# Fitting a nanobody to a bacterial cupin

The site on this bacterial cupin poses a mixed chemical problem. Greasy methionine, valine and isoleucine side chains lie among charged residues and exposed backbone groups, so a binder has to cover the nonpolar surface without leaving polar atoms stripped of water and short of partners. Our binder is a 125-residue nanobody. All structures here are modelled, and every effect on binding is a prediction rather than a measurement.

Target sequence: MKKRKTPKKPGRAARKPPPGKPSAGKKPSTSDPLLAPIEGADRRSVGGVRIDILRAGNGRIKRVVYPPGFRWSTHMKPMVGTSLCMHAHVGFLARGRIRGEYGDGCAYEFAAPRALVIEPGHDGWVVGDEPAVLIQFDAEDETARQFGLPEEHRHARA

Starting nanobody: QVQLVESGGGSVQAGGSLRLSCAASGSLSSVNALGWFRQAPGKEREGVAALLLIMGGPYYANSVKGRFTVSLDNAKNTVYLQMNSLKPEDTALYYCAAWTGENFRIGSPKGVTYWGQGTQVTVSA

Predicted starting complex, target first:
């Protein structure tokens, strides 16, 4: 009865790297052009969202910074009291990724860089570890009407 | 400190229209929302319509949706309430309200930081 020795050649199987945690993305610095202070802007912060507002003729240009982990139904709904966000958003997503759902179950996802339109009647949230930076063009309370959008998103039914 | 001054109240027949104005002045940098409440005799003060100043988009009580419109003129720090298709049940003292900070809900009178003096709206049958 003969014993065989195991070959000495095989090295240990290469280790997979440990699964990476989502990187705590470097916080944007004040030197980052997308997040740096805007001269002349009216700055507000509500629900963890930072907003810089500039007049543009009869309307506004807004830079809106949604932090990682932001969700409208979590961070704004308790303050606003509506079941869904009734804002229209017309603008340009300059950084990050957002998702949302309308009341009828329709969903959207946008990743920067992207021009976008989000109709009233949605819940929206930031995806991933990066903030979402949205440059919006609005007419205050008249945004949906001024851009020819419905007052609330609905699928047509026959 | 913030001052709110309402105007535009009056008497109108049912089916008519009125436009209320509320001029805000003073230390406005902390004001995050402006809106309208109303109080009929013997009833509690109820939210009518409001705006978050920085997000836009209105809140409306169910009883006024489709008939009332709240709007803002940022240059004048003035919030408006356009009231169309008025009914006798809309008769009330209408108050402008301002919320500061983030610990509020714009449909509730609790958490209002500043109130106006009110303007009367009377709708006759």
């Amino acid at each position: 009865m003969k014993k065989r020795k195991t070959p000495k050649k095989p090295g240990r199987a290469a280790r997979k790297p440990p699964p990476g945690k989502p990187s705590a993305g470097k916080k944007p610095s004040t030197s980052d052009p997308l997040l740096a202070p805007i001269e002349g802007a009216d700055r507000r912060s509500v629900g963890g969202v930072r907003i810089d507002i500039l007049r543009a003729g009869n309307g506004r240009i807004k830079r809106v910074v949604y932090p990682p982990g932001f969700r409208w139904s979590t961070h704004m709904k308790p303050m606003v009291g509506t079941s869904l966000c009734m804002h229209a958003h017309v603008g340009f997503l300059a950084r990050g990724r957002i998702r949302g759902e309308y009341g009828d179950g329709c969903a959207y996802e946008f990743a920067a860089p992207r021009a976008l339109v989000i109709e009233p009647g949605h819940d929206g949230w930031v995806v991933g570890d990066e903030p979402a930076v949205l440059i919006q063009f609005d007419a205050e309370d008249e945004t949906a009407r001024q851009f020819g959008l419905p007052e609330e998103h609905r699928h047509a039914r026959a | 400190q913030v001052q709110l001054v309402e105007s535009g109240g009056g008497s109108v027949q049912a089916g008519g229209s009125l436009r209320l104005s509320c001029a805000a002045s003073g230390s406005l940098s902390s004001v995050n929302a402006l809106g309208w409440f109303r109080q009929a005799p013997g009833k509690e003060r109820e939210g009518v319509a409001a705006l978050l100043l920085i997000m836009g988009g209105p809140y409306y009580a169910n009883s006024v949706k489709g008939r009332f419109t709240v709007s803002l003129d940022n240059a004048k720090n003035t919030v408006y309430l356009q009231m169309n298709s008025l009914k006798p049940e809309d008769t009330a003292l209408y108050y402008c309200a301002a919320w500061t900070g983030e610990n509020f809900r714009i449909g509730s009178p609790k958490g209002v930081t500043y109130w106006g003096q009110g303007t009367q709206v009377t709708v006759s049958a």

Numbering is sequential along each chain and follows no antibody scheme. In the starting model, CDR2 puts I54 against target R44, V46, I51 and I53, and M55 against target I51 and M76, while its backbone hydrogen-bonds to target R60, K62 and H87. Binder L51 and L52 rest on target D141 and V80, respectively. In CDR3, E102 meets target S45 to G47, and F104, R105 and I106 gather around target M79. Framework N74 hydrogen-bonds to target E140.

Each round mutates the parent sequence, meaning the best nanobody so far.

## Round 1: G56F and F104R

Swapping in G56F and F104R is predicted to leave the nanobody a much weaker binder. In the parent, CDR2 G56 grazes target H87 and CDR3 F104 lies on target M79. The variant has no reliable pose, so its contacts cannot be read. A ring may not fit where glycine sat, or a charge may suit the methionine poorly, but the pair cannot tell us which. Neither is kept.

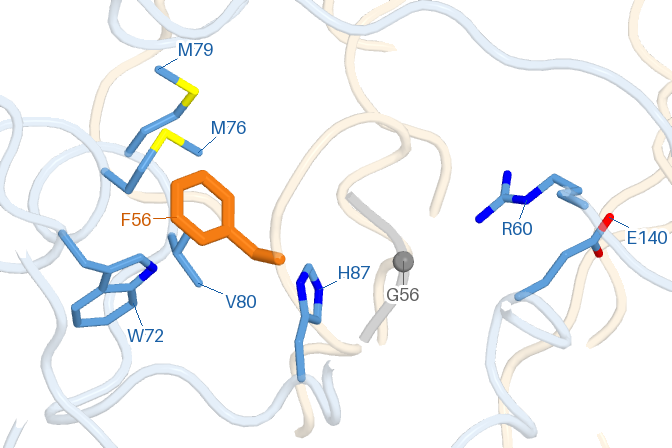
G56F laid onto the parent's pose near target M76, M79, V80 and H87, with the old side chain gray, the new one orange and target residues blue. These views use one predicted model apiece and draw its polar contacts as dashes; the description keeps to bonds found in a majority of the models.

## Round 2: L52F and R105Y

With L52F and R105Y, binding holds about steady in the model. In CDR2, F52 keeps leucine's contact with target V80 and adds M79. In CDR3, Y105 trades target M79 for V80 and stays on G81. Binder E102 gains a backbone hydrogen bond to target G47 but leaves V46. The rings seem to redistribute packing without net benefit, and the parent sequence stands.

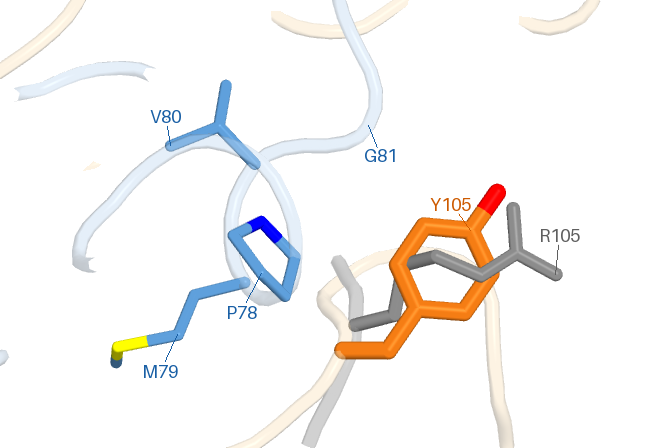
R105Y beside target P78, M79, V80 and G81.

## Round 3: E102W

Computationally, the nanobody carrying E102W binds far less favorably than the parent sequence. The CDR3 glutamate lies along target S45 and V46 and hydrogen-bonds to the backbone of G47. With tryptophan, no convincing placement emerges. An indole is much bulkier and cannot accept hydrogen bonds as a carboxylate does, either of which could matter. E102 stays.

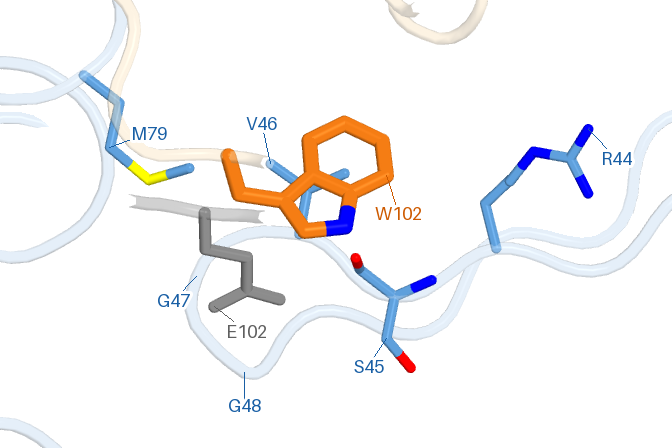
E102W with the target stretch from R44 to G48 and with M79.

## Round 4: N32Y

The N32Y variant is predicted to bind the target better. In CDR1, asparagine only brushes target R44, S45 and V46, whereas tyrosine lies against R44 and hydrogen-bonds to the S45 backbone. Its extra reach probably lets it serve both features, offering a flat face to the arginine and a hydroxyl to the strand.

The neighbors adjust as well. Target V46 now touches binder M55 and F104 instead of I54 and E102, and binder Y59 settles on target G81. N32Y enters the parent sequence.

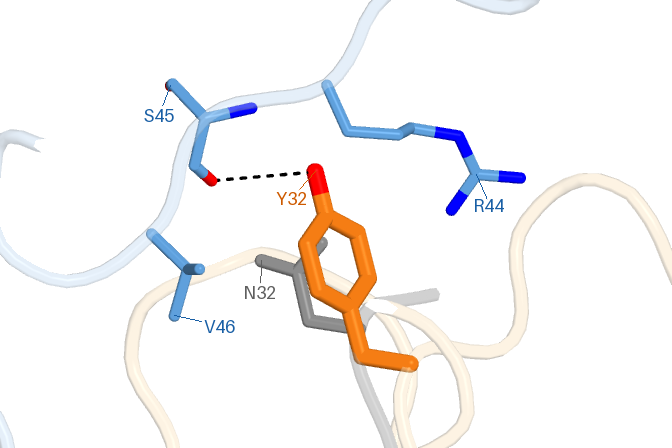
N32Y alongside target R44, S45 and V46.

## Round 5: G57P

The model marks G57P as affinity-lowering. Proline in CDR2 turns a glancing approach to target M86 and H87 into real packing. Binder P58 also gains target D141, and E102 shifts its packing from target S45 to V46. However, the I54 backbone loses its hydrogen bond to target K62, and Y59 leaves target G81. Proline's restricted backbone may distort the loop at a cost that the new contacts do not repay. G57 is retained.

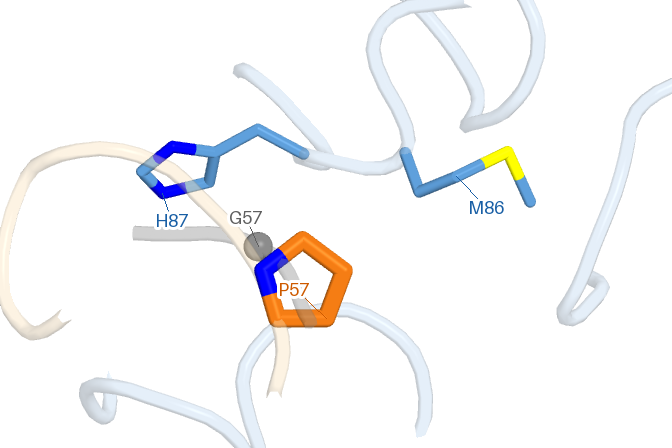
G57P next to target M86 and H87.

## Round 6: E102H

E102H, within CDR3, strongly disfavors predicted binding. In the current parent the glutamate both touches and hydrogen-bonds to target S45, while the histidine variant cannot be placed with confidence. Two rings of different size now fare badly here, which suggests a need for glutamate's flexible reach or its negative charge. The mutation is dropped.

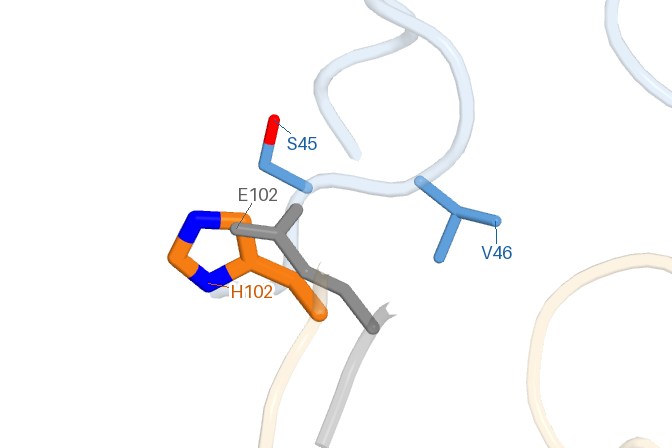
E102H near target S45 and V46.

## Round 7: Y32L

Swapping in Y32L is expected to give a far weaker binder. Leucine still meets target R44 and also touches V46, but the hydrogen bond to the S45 backbone goes, and binder M55 and F104 both lose target V46. Hydrophobic bulk alone appears insufficient at this CDR1 position, although we cannot separate the value of tyrosine's ring from that of its hydroxyl. Y32 stays.

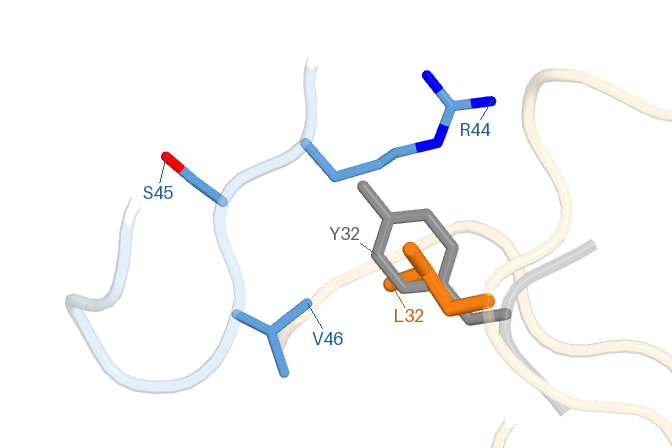
Y32L with target R44, S45 and V46.

## Round 8: S30R and N103D

With S30R and N103D, binding rises in the model. The contacts do not explain it: before and after, CDR1 residue 30 only skims target R44, and CDR3 residue 103 only skims target M79. Longer-range electrostatics or a change in loop preference is possible, but neither mutation can take individual credit. Both join the parent sequence.

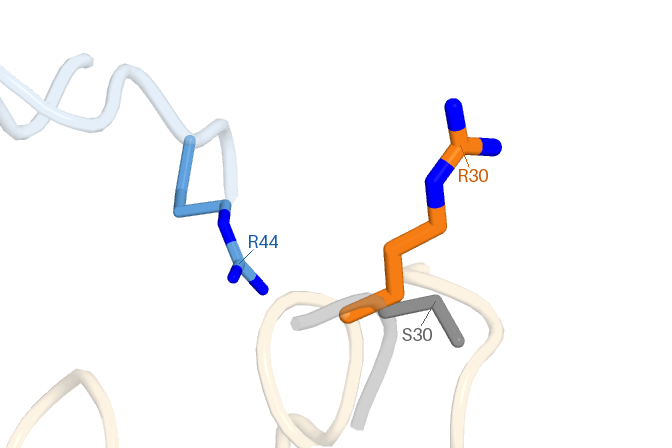
S30R in the vicinity of target R44.

## Round 9: I54V

Computationally, the nanobody carrying I54V binds more favorably than its parent. Valine keeps the packing on target R44 and the backbone hydrogen bond to K62, while giving up target I51 and I53. Lost contacts hardly account for a gain. One possibility is that the spot is tight, and removing one carbon lets CDR2 sit more comfortably. I54V is carried forward.

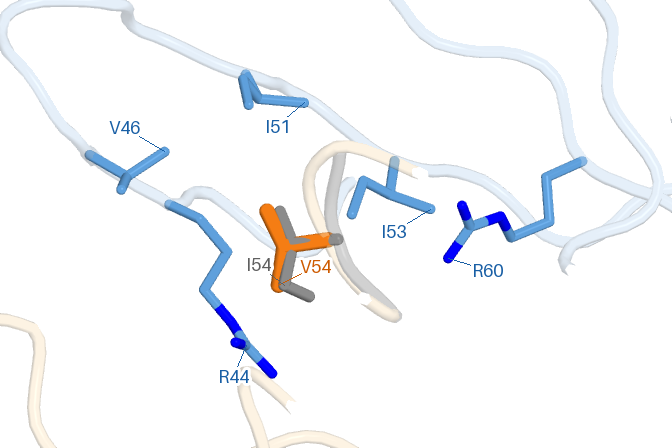
I54V among target R44, V46, I51, I53 and R60.

## Round 10: V54H and Y59R

The variant with V54H and Y59R is predicted to bind much worse. In the parent, these CDR2 residues contact separate patches, V54 at target R44 and Y59 at target G81 and T82. The variant yields no trustworthy pose. Histidine may be too large or polar for the valine site, and arginine may replace the tyrosine ring poorly, but either could be responsible. Both are discarded.

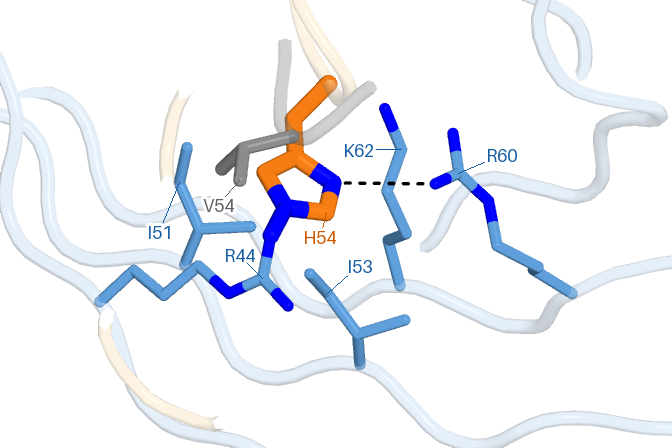
V54H with target R44, I51, I53, R60 and K62.

## Round 11: F104W

The model marks F104W as sharply affinity-lowering. Either ring at this CDR3 position touches target V46 and M79, so the visible difference lies elsewhere: binder Y32 gains contact with target V46 and loses its hydrogen bond to the S45 backbone. The larger indole plausibly disturbs the tyrosine. The same bond disappears with Y32L, which strengthens the case that it matters. F104 remains.

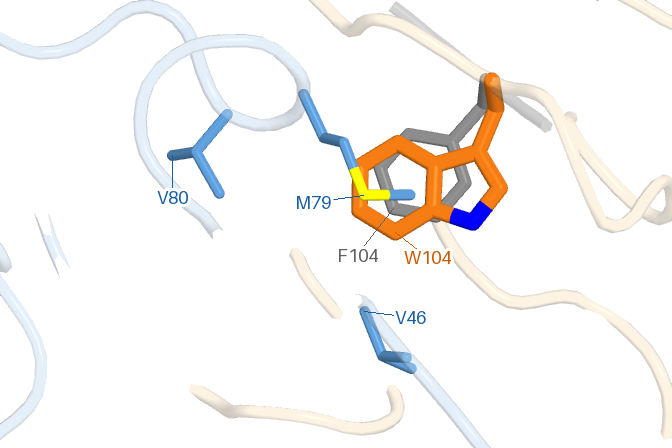
F104W beside target V46, M79 and V80.

## Round 12: V54Q and P58W

V54Q and P58W, both within CDR2, together strongly disfavor predicted binding. Glutamine keeps the contact with target R44 and the backbone bond to K62, and adds target I53. Tryptophan keeps proline's contact with target M86 and reaches P120, while binder Y32 picks up target V46. These gains leave the result unexplained. Burying a polar amide or accommodating an indole might be costly, and neither mutation is kept.

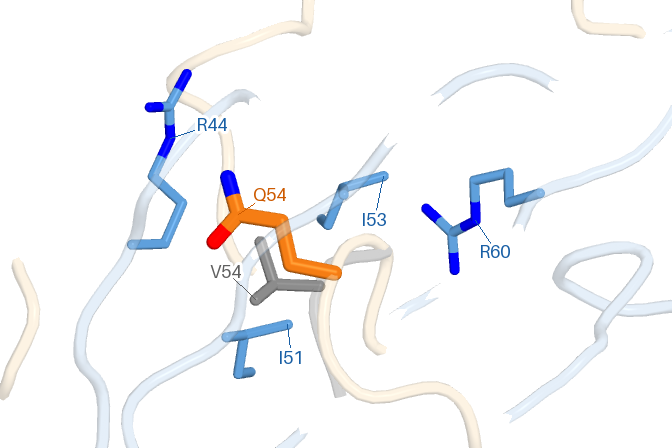
V54Q amid target R44, I51, I53 and R60.

## Round 13: S29N

Swapping in S29N is predicted to leave the nanobody about as good a binder as before. This CDR1 residue hydrogen-bonds to target R44 through its backbone, which asparagine does just as serine does. Binder E102 gains a hydrogen bond to target S45, without evident benefit. The parent sequence keeps S29.

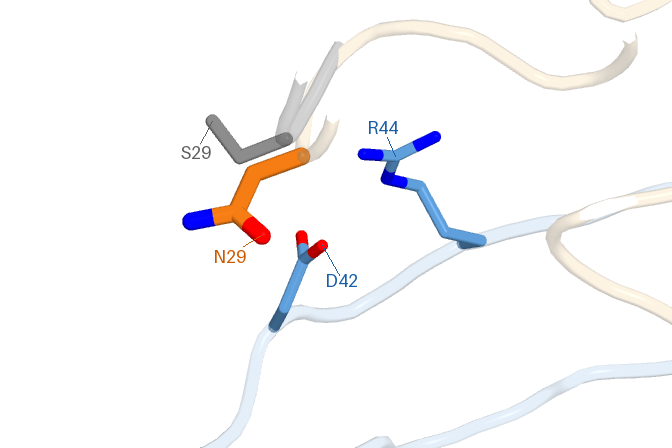
S29N near target D42 and R44.

## Round 14: S29Q

With S29Q, modelled binding again holds about steady. The backbone bond to target R44 survives the longer side chain. Three neutral polar residues now behave alike, as one would expect if the main chain does the work here. The parent is unchanged.

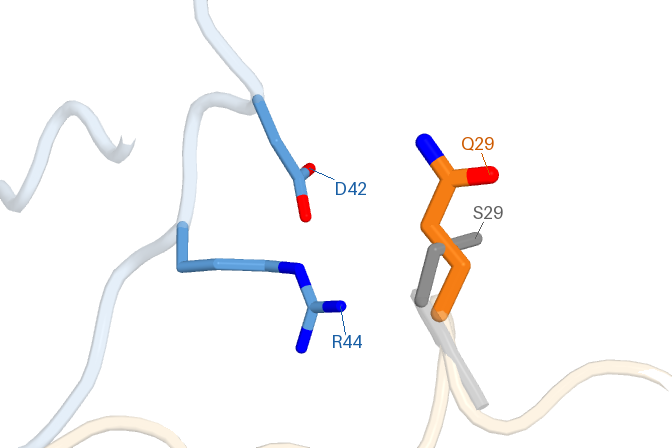
S29Q with target D42 and R44.

## Round 15: Y59H

Computationally, the nanobody carrying Y59H binds less favorably than the parent sequence. The CDR2 tyrosine covers target G81 and T82, whereas histidine touches V80 and T82, and neighboring binder P58 loses target M86. Glycine leaves the target backbone open to a flat ring, and the smaller, more polar imidazole probably covers it less well. Y59 is retained.

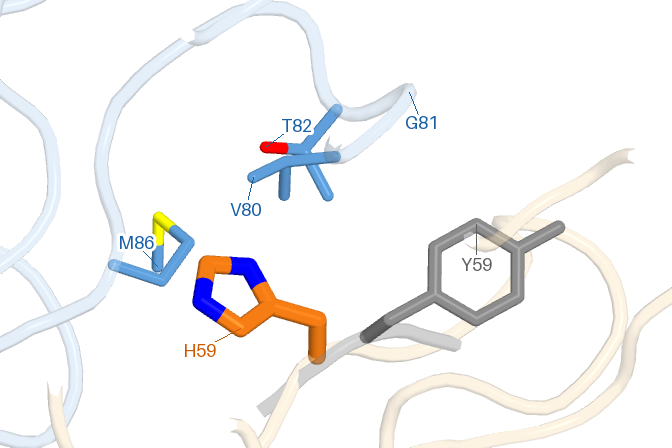
Y59H beside target V80, G81, T82 and M86.

## Round 16: G57P and F104L

The variant combining G57P and F104L is expected to bind far worse. In the parent, G57 lightly touches target M86 and H87, and F104 spans target V46 and M79. No dependable pose is found for the variant. G57P was already unfavorable in an earlier parent, and leucine may span the hydrophobic patch less well, but its share is unknown. Neither goes forward.

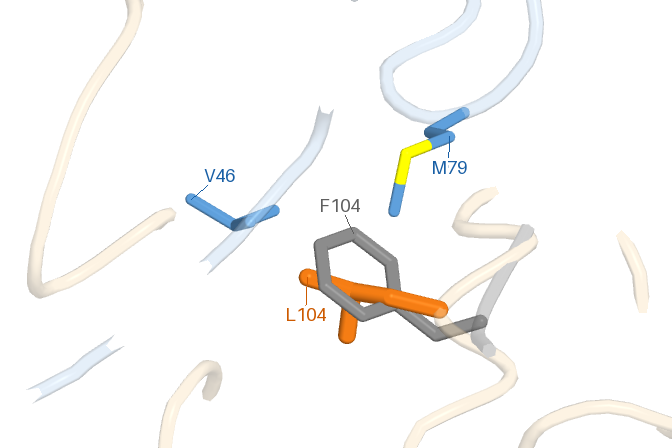
F104L laid onto the parent's pose, with target V46 and M79.

## Round 17: L52A and F104S

The model marks the pair L52A and F104S as strongly affinity-lowering. Both shorten hydrophobic side chains, L52 on target V80 and F104 on target V46 and M79, and the variant's position on the target becomes uncertain. Loss of nonpolar packing is a likely cause, though it cannot be divided between the two. The parent sequence stands.

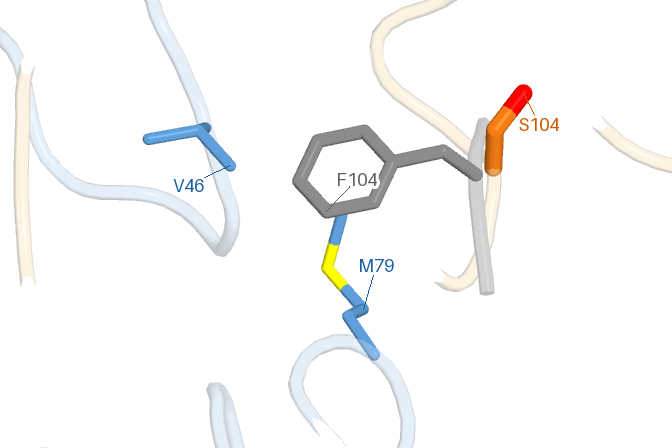
F104S superimposed on the parent's pose, with target V46 and M79.

## The resulting design: S30R, N32Y, I54V and N103D

The best design is the parent established in round 9. It is predicted to bind far better than the starting nanobody, and its interface is modelled with confidence.

Final sequence: QVQLVESGGGSVQAGGSLRLSCAASGSLSRVYALGWFRQAPGKEREGVAALLLVMGGPYYANSVKGRFTVSLDNAKNTVYLQMNSLKPEDTALYYCAAWTGEDFRIGSPKGVTYWGQGTQVTVSA

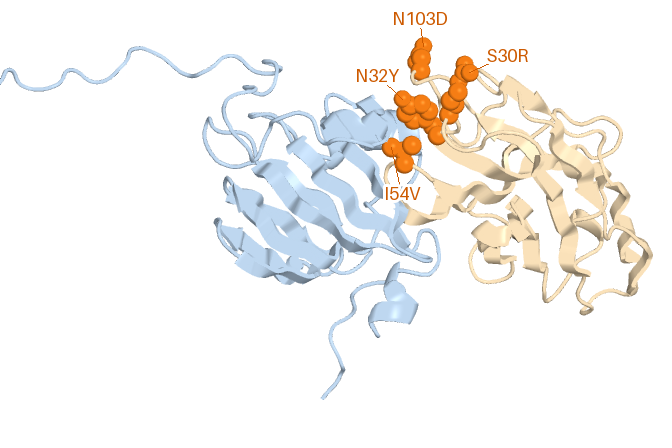
The whole final complex, with the target pale blue, the binder pale orange and the side chains changed by S30R, N32Y, I54V and N103D as orange spheres.

## What this target wants from a binder

Along the target strand from R44 to V46, the predictions favor packing combined with well-placed polar groups. That means tyrosine at binder position 32, lying on target R44 and bonding to the S45 backbone, and glutamate at 102 in preference to histidine or tryptophan. Position 54 does best with a compact valine. Binder R30 and D103 help as a pair for unclear reasons, while position 29 accepts serine, asparagine or glutamine.

Around target M76, M79 and V80, the favored design supplies hydrophobic side chains from L52, M55, F104 and I106. Phenylalanine at 104 bridges target V46 and M79 and is preferred to tryptophan, and tyrosine at 59 suits target G81 and T82 better than histidine. Backbone hydrogen bonds tie binder residues 53 to 55 to target R60, K62 and H87, binder I106 to target M79, and framework L72 to target D141, though their individual worth is untested.

The predictions argue against proline at 57, leucine at 32 and extra bulk at 104. Larger polar residues at 54 and nonaromatic ones at 104 also look risky, although they appear only in double mutants. Additional contact is a poor guide to predicted affinity here: the models favor side chains that fit while leaving their neighbors' hydrogen bonds to target S45 and K62 intact.